Interviewer: What surface of the target does the binder cover?

Designer: A patch of helices and neighbouring loops on a C40 family peptidase from a Saprospiraceae bacterium, with both nonpolar and charged side chains. All structures and changes in binding here are predictions, not measurements.

Interviewer: The target sequence, possibly one domain of the protein, is: MTSSIPKSDVNGSTSPWHSEKVSIQSKEDKLRLVIITLAREMKGSKYRKAGKKPGGFDCSGLVQYVYGRMEMPMAASADAQSQQVKKIKAKNAKPGDLLFFGTKSRIQHVGIVTENEDDHFLMVHSSSTLGVIEEDILTSEYWMDRLQFAASLTAIQKKLKQGDKKENEK

The starting binder, a 69-residue minibinder, is: QEEEEEEEEEEELLEDMESVKKALKKVVKEVKESINPDDEEGFFEGLENLVRIMRLLARLERAEEELSQ

What does Glu40Asn do in the binder's second helix?

Designer: It is expected to help greatly. The starting design has no reliable placement, whereas Asn40 hydrogen-bonds to the target's Lys30 and Ile24 backbone. An amide can donate hydrogen bonds as well as accept them, which may suit this spot better than a carboxylate. This variant becomes the parent sequence.

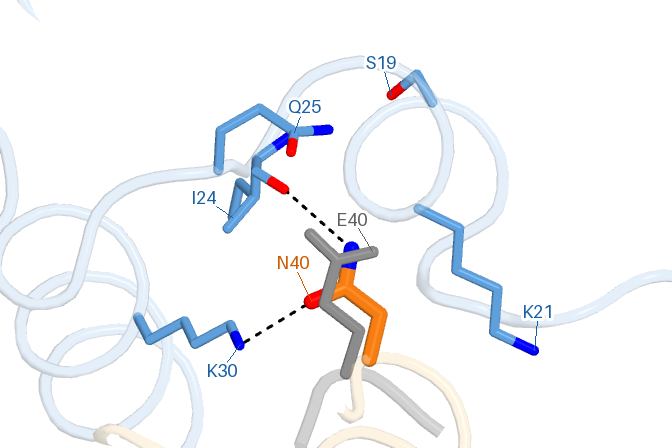
Glu40Asn near target Ile24, Gln25 and Lys30, with the old side chain gray, the new one orange and target residues blue. Throughout, dashed lines are the polar contacts of just the one model drawn; only those that persist from model to model count as bonds in the text.

Interviewer: And Lys32Tyr, in the first helix?

Designer: That should hurt badly. Lys32 lies against the target's Met70 and forms a salt bridge with its Glu71. With tyrosine the binder has no dependable position, perhaps because this parent needs that charge pair.

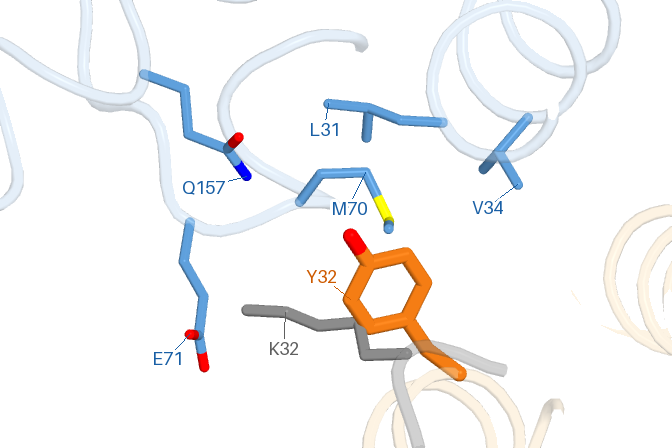
Lys32Tyr overlaid on the parent's pose, near target Leu31, Met70, Glu71 and Gln157.

Interviewer: What about Leu24Gln/Val31Met/Phe43Gln?

Designer: Together they are expected to hurt severely. In the parent, Leu24 rests on the target's Arg69, Val31 grazes its Val34, and Phe43 covers its Lys30 and Val34. The variant cannot be placed reliably. Making two nonpolar contacts polar is a plausible cause, but no substitution is isolated.

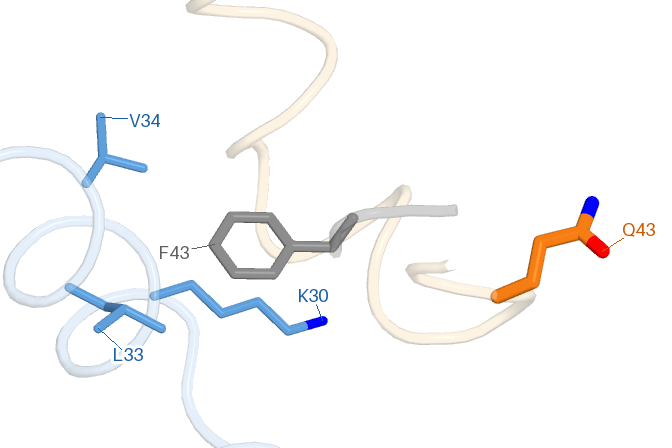
Phe43Gln overlaid on the parent's pose, near target Lys30, Leu33 and Val34.

Interviewer: How does Leu57Ile fare in the second helix?

Designer: It is predicted to hurt. Either side chain only brushes the target's Tyr65, so the local contact explains little. Elsewhere two hydrogen bonds appear, but binder Leu24 leaves target Arg69 and binder Met54 leaves target Leu38. Isoleucine's branching near the backbone may shift the fit.

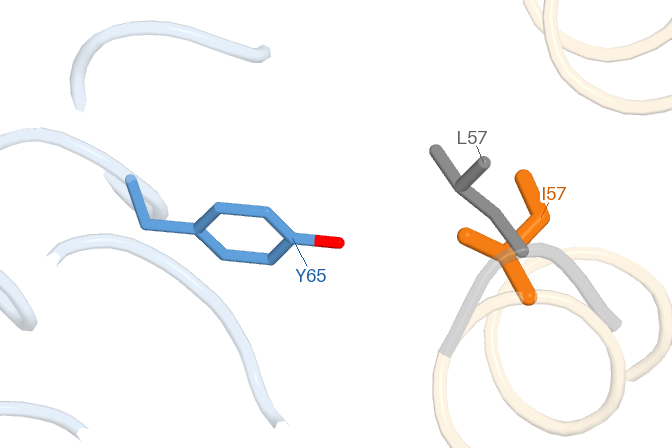
Leu57Ile beside target Tyr65.

Interviewer: And Leu47Asn, in the same helix?

Designer: The expectation is that it hurts a great deal. Leu47 sits among the target's Trp17, Leu33, Val34 and Thr37. A small polar amide is probably a poor match for this largely greasy patch, and the binding position becomes uncertain.

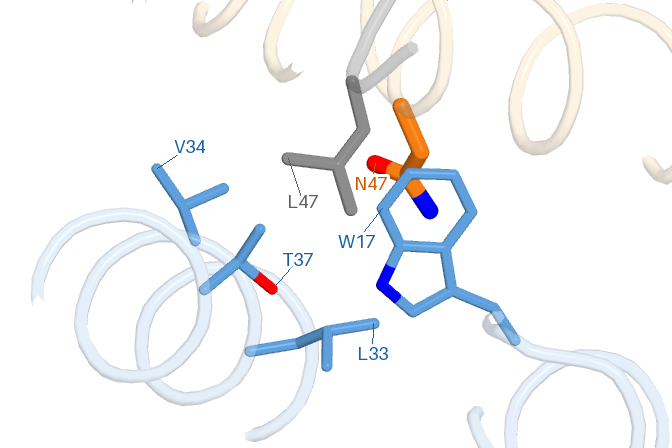
Leu47Asn overlaid on the parent's pose, near target Trp17, Leu33, Val34 and Thr37.

Interviewer: What happens with Asn36His, in the loop between the helices?

Designer: Predicted binding hardly changes. Asn36 touches and hydrogen-bonds to the target's Lys27, while His36 bonds through its backbone to the target's Lys30. The exchange seems even, and the parent stays.

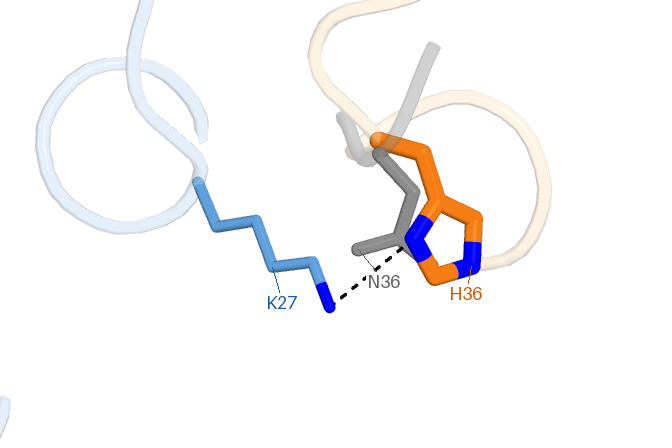
Asn36His beside target Lys27.

Interviewer: And Glu61Asp, late in the second helix?

Designer: It should neither help nor hurt. Glu61 leans on the target's Lys53, and the shorter aspartate just reaches its Pro54. That glutamate contact apparently contributes little.

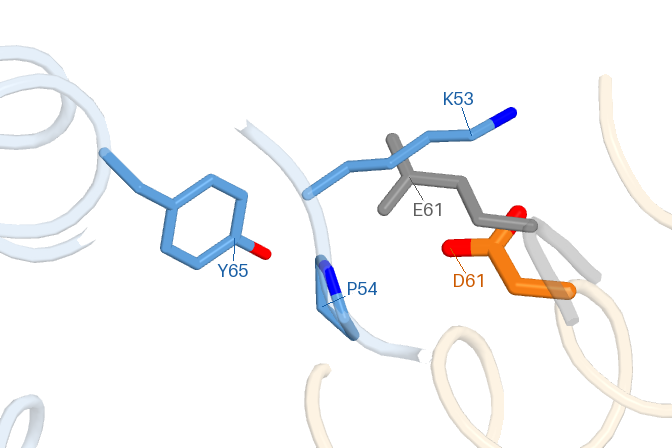
Glu61Asp near target Lys53, Pro54 and Tyr65.

Interviewer: What about Asn36Glu/Glu61Tyr?

Designer: The pair is expected to help. Glu36 makes a salt bridge with the target's Lys27 and a backbone hydrogen bond to its Lys30. Tyr61 lays a broad ring over the target's Lys53 and Pro54. Either could account for the gain, and both enter the parent sequence.

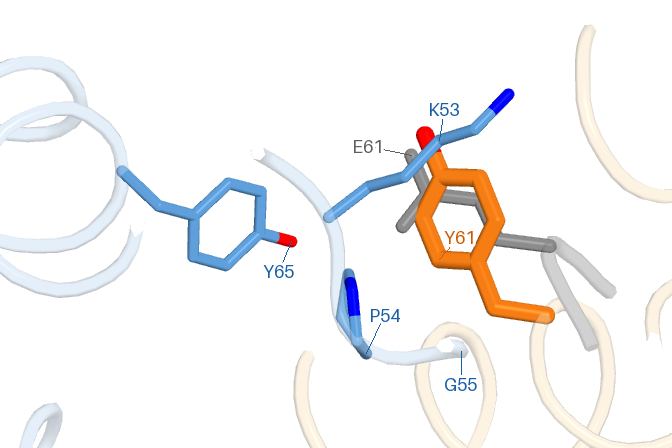
Glu61Tyr near target Lys53, Pro54, Gly55 and Tyr65.

Interviewer: How about Met54Tyr, in the second helix?

Designer: This should help, and it is carried forward. Met54 contacts the target's Leu38, Met42, Tyr65 and Arg69. Tyrosine keeps the first three, adds target Glu41 and hydrogen-bonds to target Tyr65. A large ring with a polar tip seems to suit this partly nonpolar hollow.

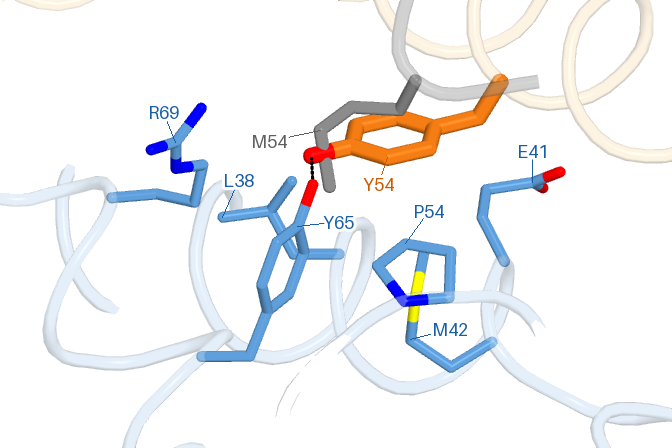
Met54Tyr among target Leu38, Glu41, Met42, Tyr65 and Arg69.

Interviewer: And Lys21Glu/Leu24Phe/Lys32Tyr, all in the first helix?

Designer: They are expected to help, and all three join the parent sequence. Lys21 has no lasting contact, but Glu21 forms a salt bridge with the target's Arg69. Phe24 rests against that arginine, which Leu24 by now only skims. Tyr32 gives up the salt bridge to target Glu71, but contacts the target's Leu31 and Met70 and hydrogen-bonds to its Gln157 and Met70 backbone.

Lys32Tyr alone is predicted to hurt an earlier parent badly, so context seems to matter. The new grip on target Arg69 may make the old charge pair dispensable, though the credit cannot be divided.

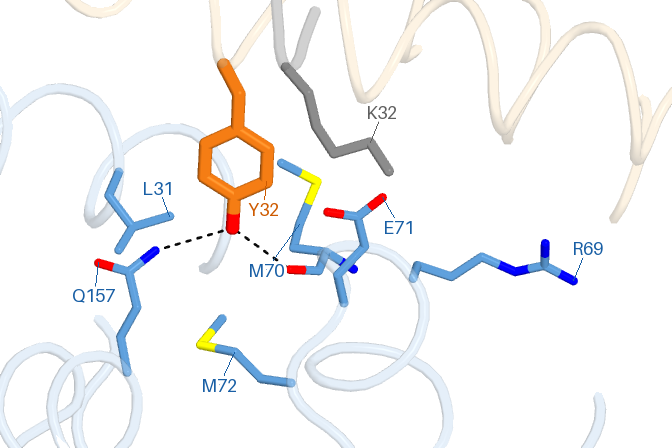
Lys32Tyr near target Leu31, Met70, Glu71 and Gln157.

Interviewer: What does Glu36Gln/Asp39Arg/Arg52Lys do?

Designer: It is predicted to hurt heavily. In the parent, Glu36 pairs with the target's Lys27, Asp39 lightly touches its Lys30, and Arg52 has no consistent partner. The variant finds no reliable placement. Making the loop more positive beside two target lysines may be responsible.

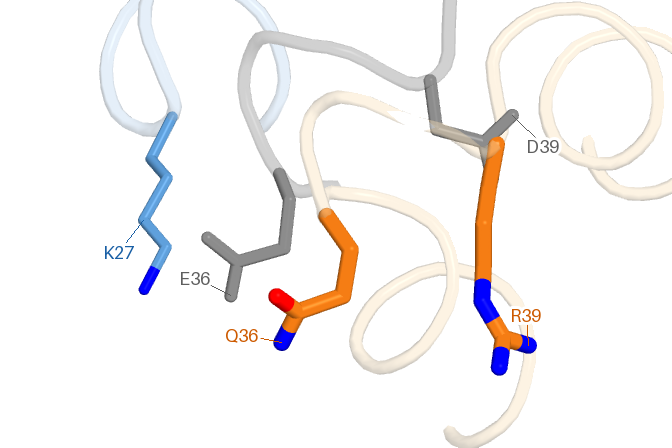
Glu36Gln and Asp39Arg overlaid on the parent's pose, with target Lys27.

Interviewer: And Leu47Phe/Arg62Glu?

Designer: Little difference is expected, so the parent stays. Phe47 keeps the target's Leu33 and Val34 while trading its Trp17 for Thr37. Glu62 settles against target Pro54, which Arg62 only grazes. Position 47 appears to tolerate another nonpolar side chain.

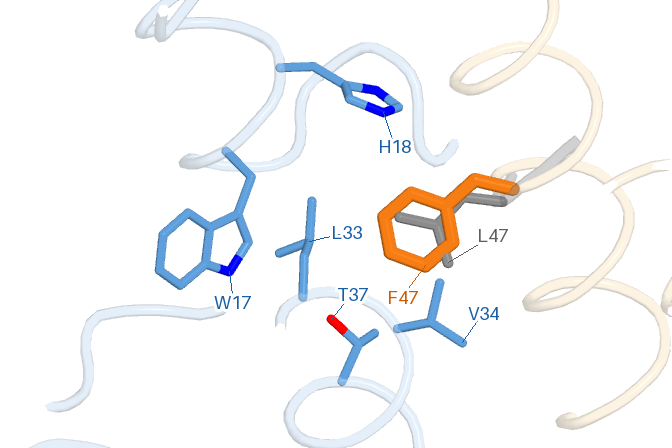
Leu47Phe near target Trp17, Leu33, Val34 and Thr37.

Interviewer: What about Val28Ala/Phe44Asn/Arg62Ala?

Designer: That combination should hurt. Ala28 keeps the target's Met70 but loses its Glu71, and Asn44 gives up phenylalanine's contacts with the target's Trp17, Glu20 and Leu33. Position 62 stays marginal. Lost nonpolar coverage is a likely cause, though binder Tyr32 and Asn40 also each lose a hydrogen bond.

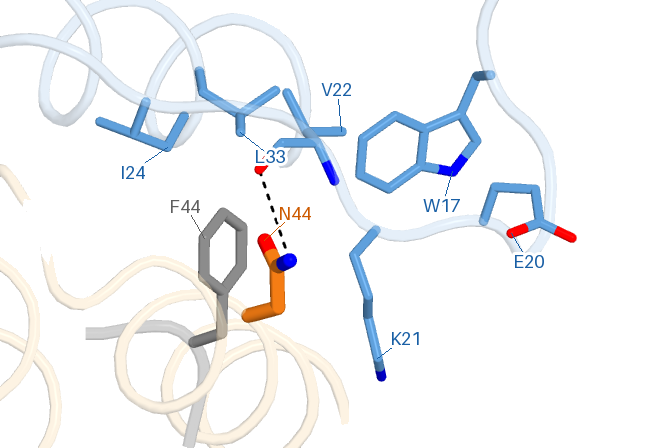
Phe44Asn near target Trp17, Glu20, Ile24 and Leu33.

Interviewer: And Ser34Gly/Glu48Gln?

Designer: The predicted effect is about neutral. Ser34 is only just in touch with the target's Lys30, while Gly34 makes a backbone hydrogen bond to it. Gln48 loses glutamate's contact with target Trp17, and binder Asn40 and Phe44 also shed contacts. These do not readily explain the even result, and neither substitution is kept.

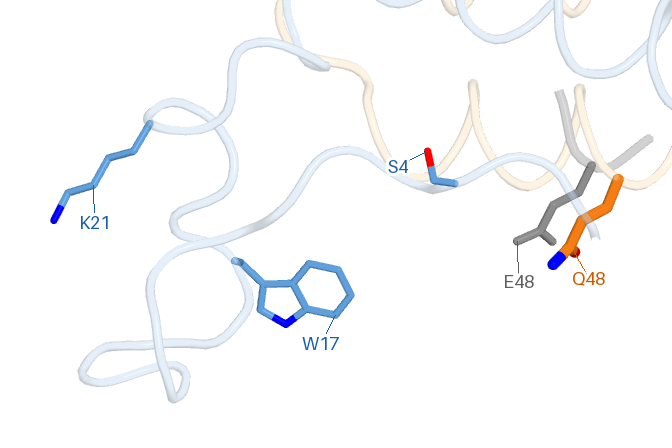
Glu48Gln near target Ser4, Trp17 and Lys21.

Interviewer: How does Glu10Leu/Ser34Ala/Glu45Arg compare?

Designer: It is expected to leave binding much the same. Binder positions 10 and 45 have no stable target contact before or after, and Ala34 brushes the target's Lys30 as serine does. The parent stands.

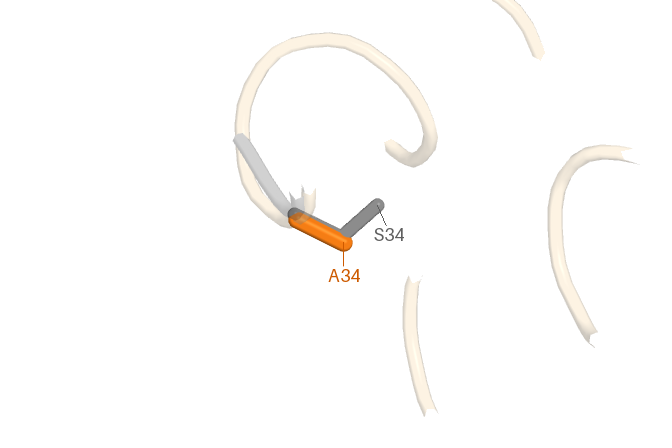
Ser34Ala, with no target residue close enough to be drawn.

Interviewer: And Phe43His/Tyr54Leu?

Designer: Those should hurt sharply. Phe43 covers the target's Lys30, Leu33 and Val34. Tyr54 fills the hollow around the target's Leu38, Met42 and Tyr65, now hydrogen-bonding to the Leu38 backbone. Histidine is more polar, and leucine is smaller and lacks a hydroxyl, so either could explain why the binder can no longer be placed with confidence.

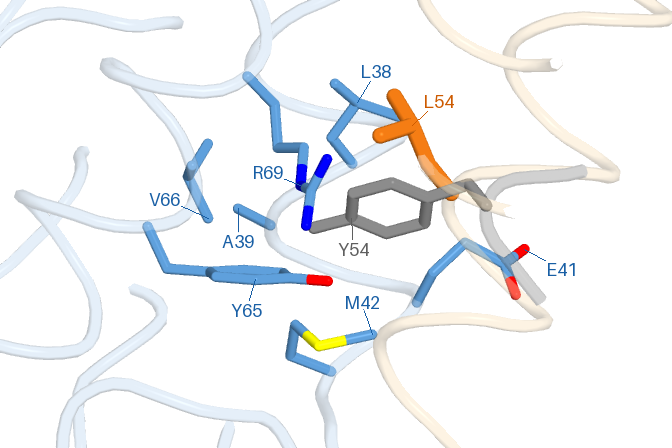
Tyr54Leu overlaid on the parent's pose, near target Leu38, Glu41, Met42, Tyr65 and Arg69.

Interviewer: What about Ile35Glu, at the end of the first helix?

Designer: It is expected to hurt. Ile35 nestles against the target's Lys27, Lys30 and Leu31, whereas glutamate makes no lasting contact. Despite the nearby positive charges, this position seems to need a nonpolar group against the leucine and the lysines' carbon chains.

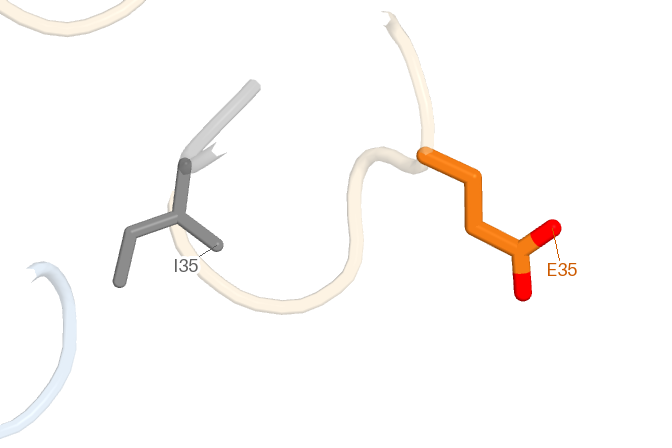
Ile35Glu with the old binder laid onto the new pose and no target residue close enough to be drawn.

Interviewer: And Asn40Leu/Phe44Tyr/Leu47Tyr?

Designer: The prediction is that they hurt greatly. Leu40 touches the target's Ile24 but loses both of asparagine's hydrogen bonds. Tyr44 loses phenylalanine's contacts, and Tyr47 hydrogen-bonds to target Thr37 but leaves target Trp17. Other second-helix contacts go too, so the added bulk may unseat the helix, though no single substitution can be blamed.

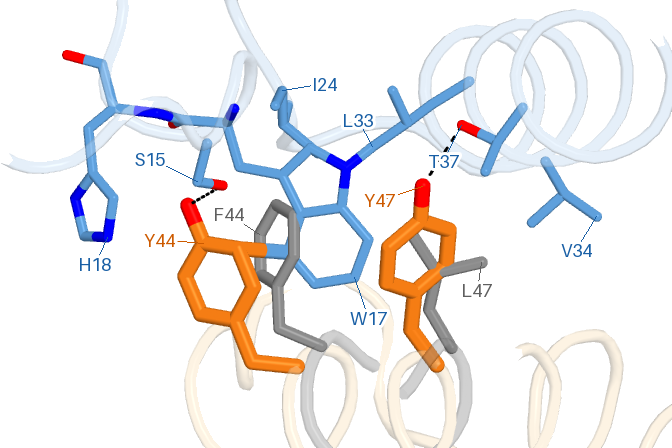
Leu47Tyr and Phe44Tyr near target Trp17, Ile24, Leu33, Val34 and Thr37.

Interviewer: Which design comes out best?

Designer: The one with Lys21Glu/Leu24Phe/Lys32Tyr/Asn36Glu/Glu40Asn/Met54Tyr/Glu61Tyr. It is predicted to bind far better than the start, with a confidently modelled interface.

Its sequence is: QEEEEEEEEEEELLEDMESVEKAFKKVVKEVYESIEPDDNEGFFEGLENLVRIYRLLARLYRAEEELSQ

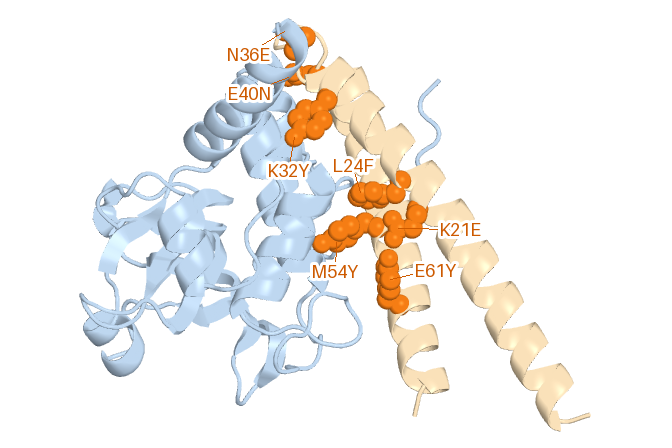
The final complex, with the target pale blue, the binder pale orange and side chains that differ from the start as orange spheres.

Interviewer: So what does this target want from a binder?

Designer: The predictions favor nonpolar side chains at binder positions 35, 43, 44 and 47, covering the target's Trp17, Leu31, Leu33 and Val34 and neighbouring lysines. They favor Asn40 for hydrogen bonds to target Lys30 and the Ile24 backbone, and Tyr54 for the hollow by target Leu38 and Tyr65. These two have the clearest individual support.

Other features are favored as groups: Glu36 facing target Lys27 together with Tyr61 over target Lys53 and Pro54, and Glu21 and Phe24 at target Arg69 together with Tyr32 at target Met70.

The predictions argue against polar replacements in the nonpolar core, isoleucine at 57 and, less certainly, a more positive loop or crowding 44 and 47 with tyrosines. Tyr32 is best not introduced without its accompanying substitutions.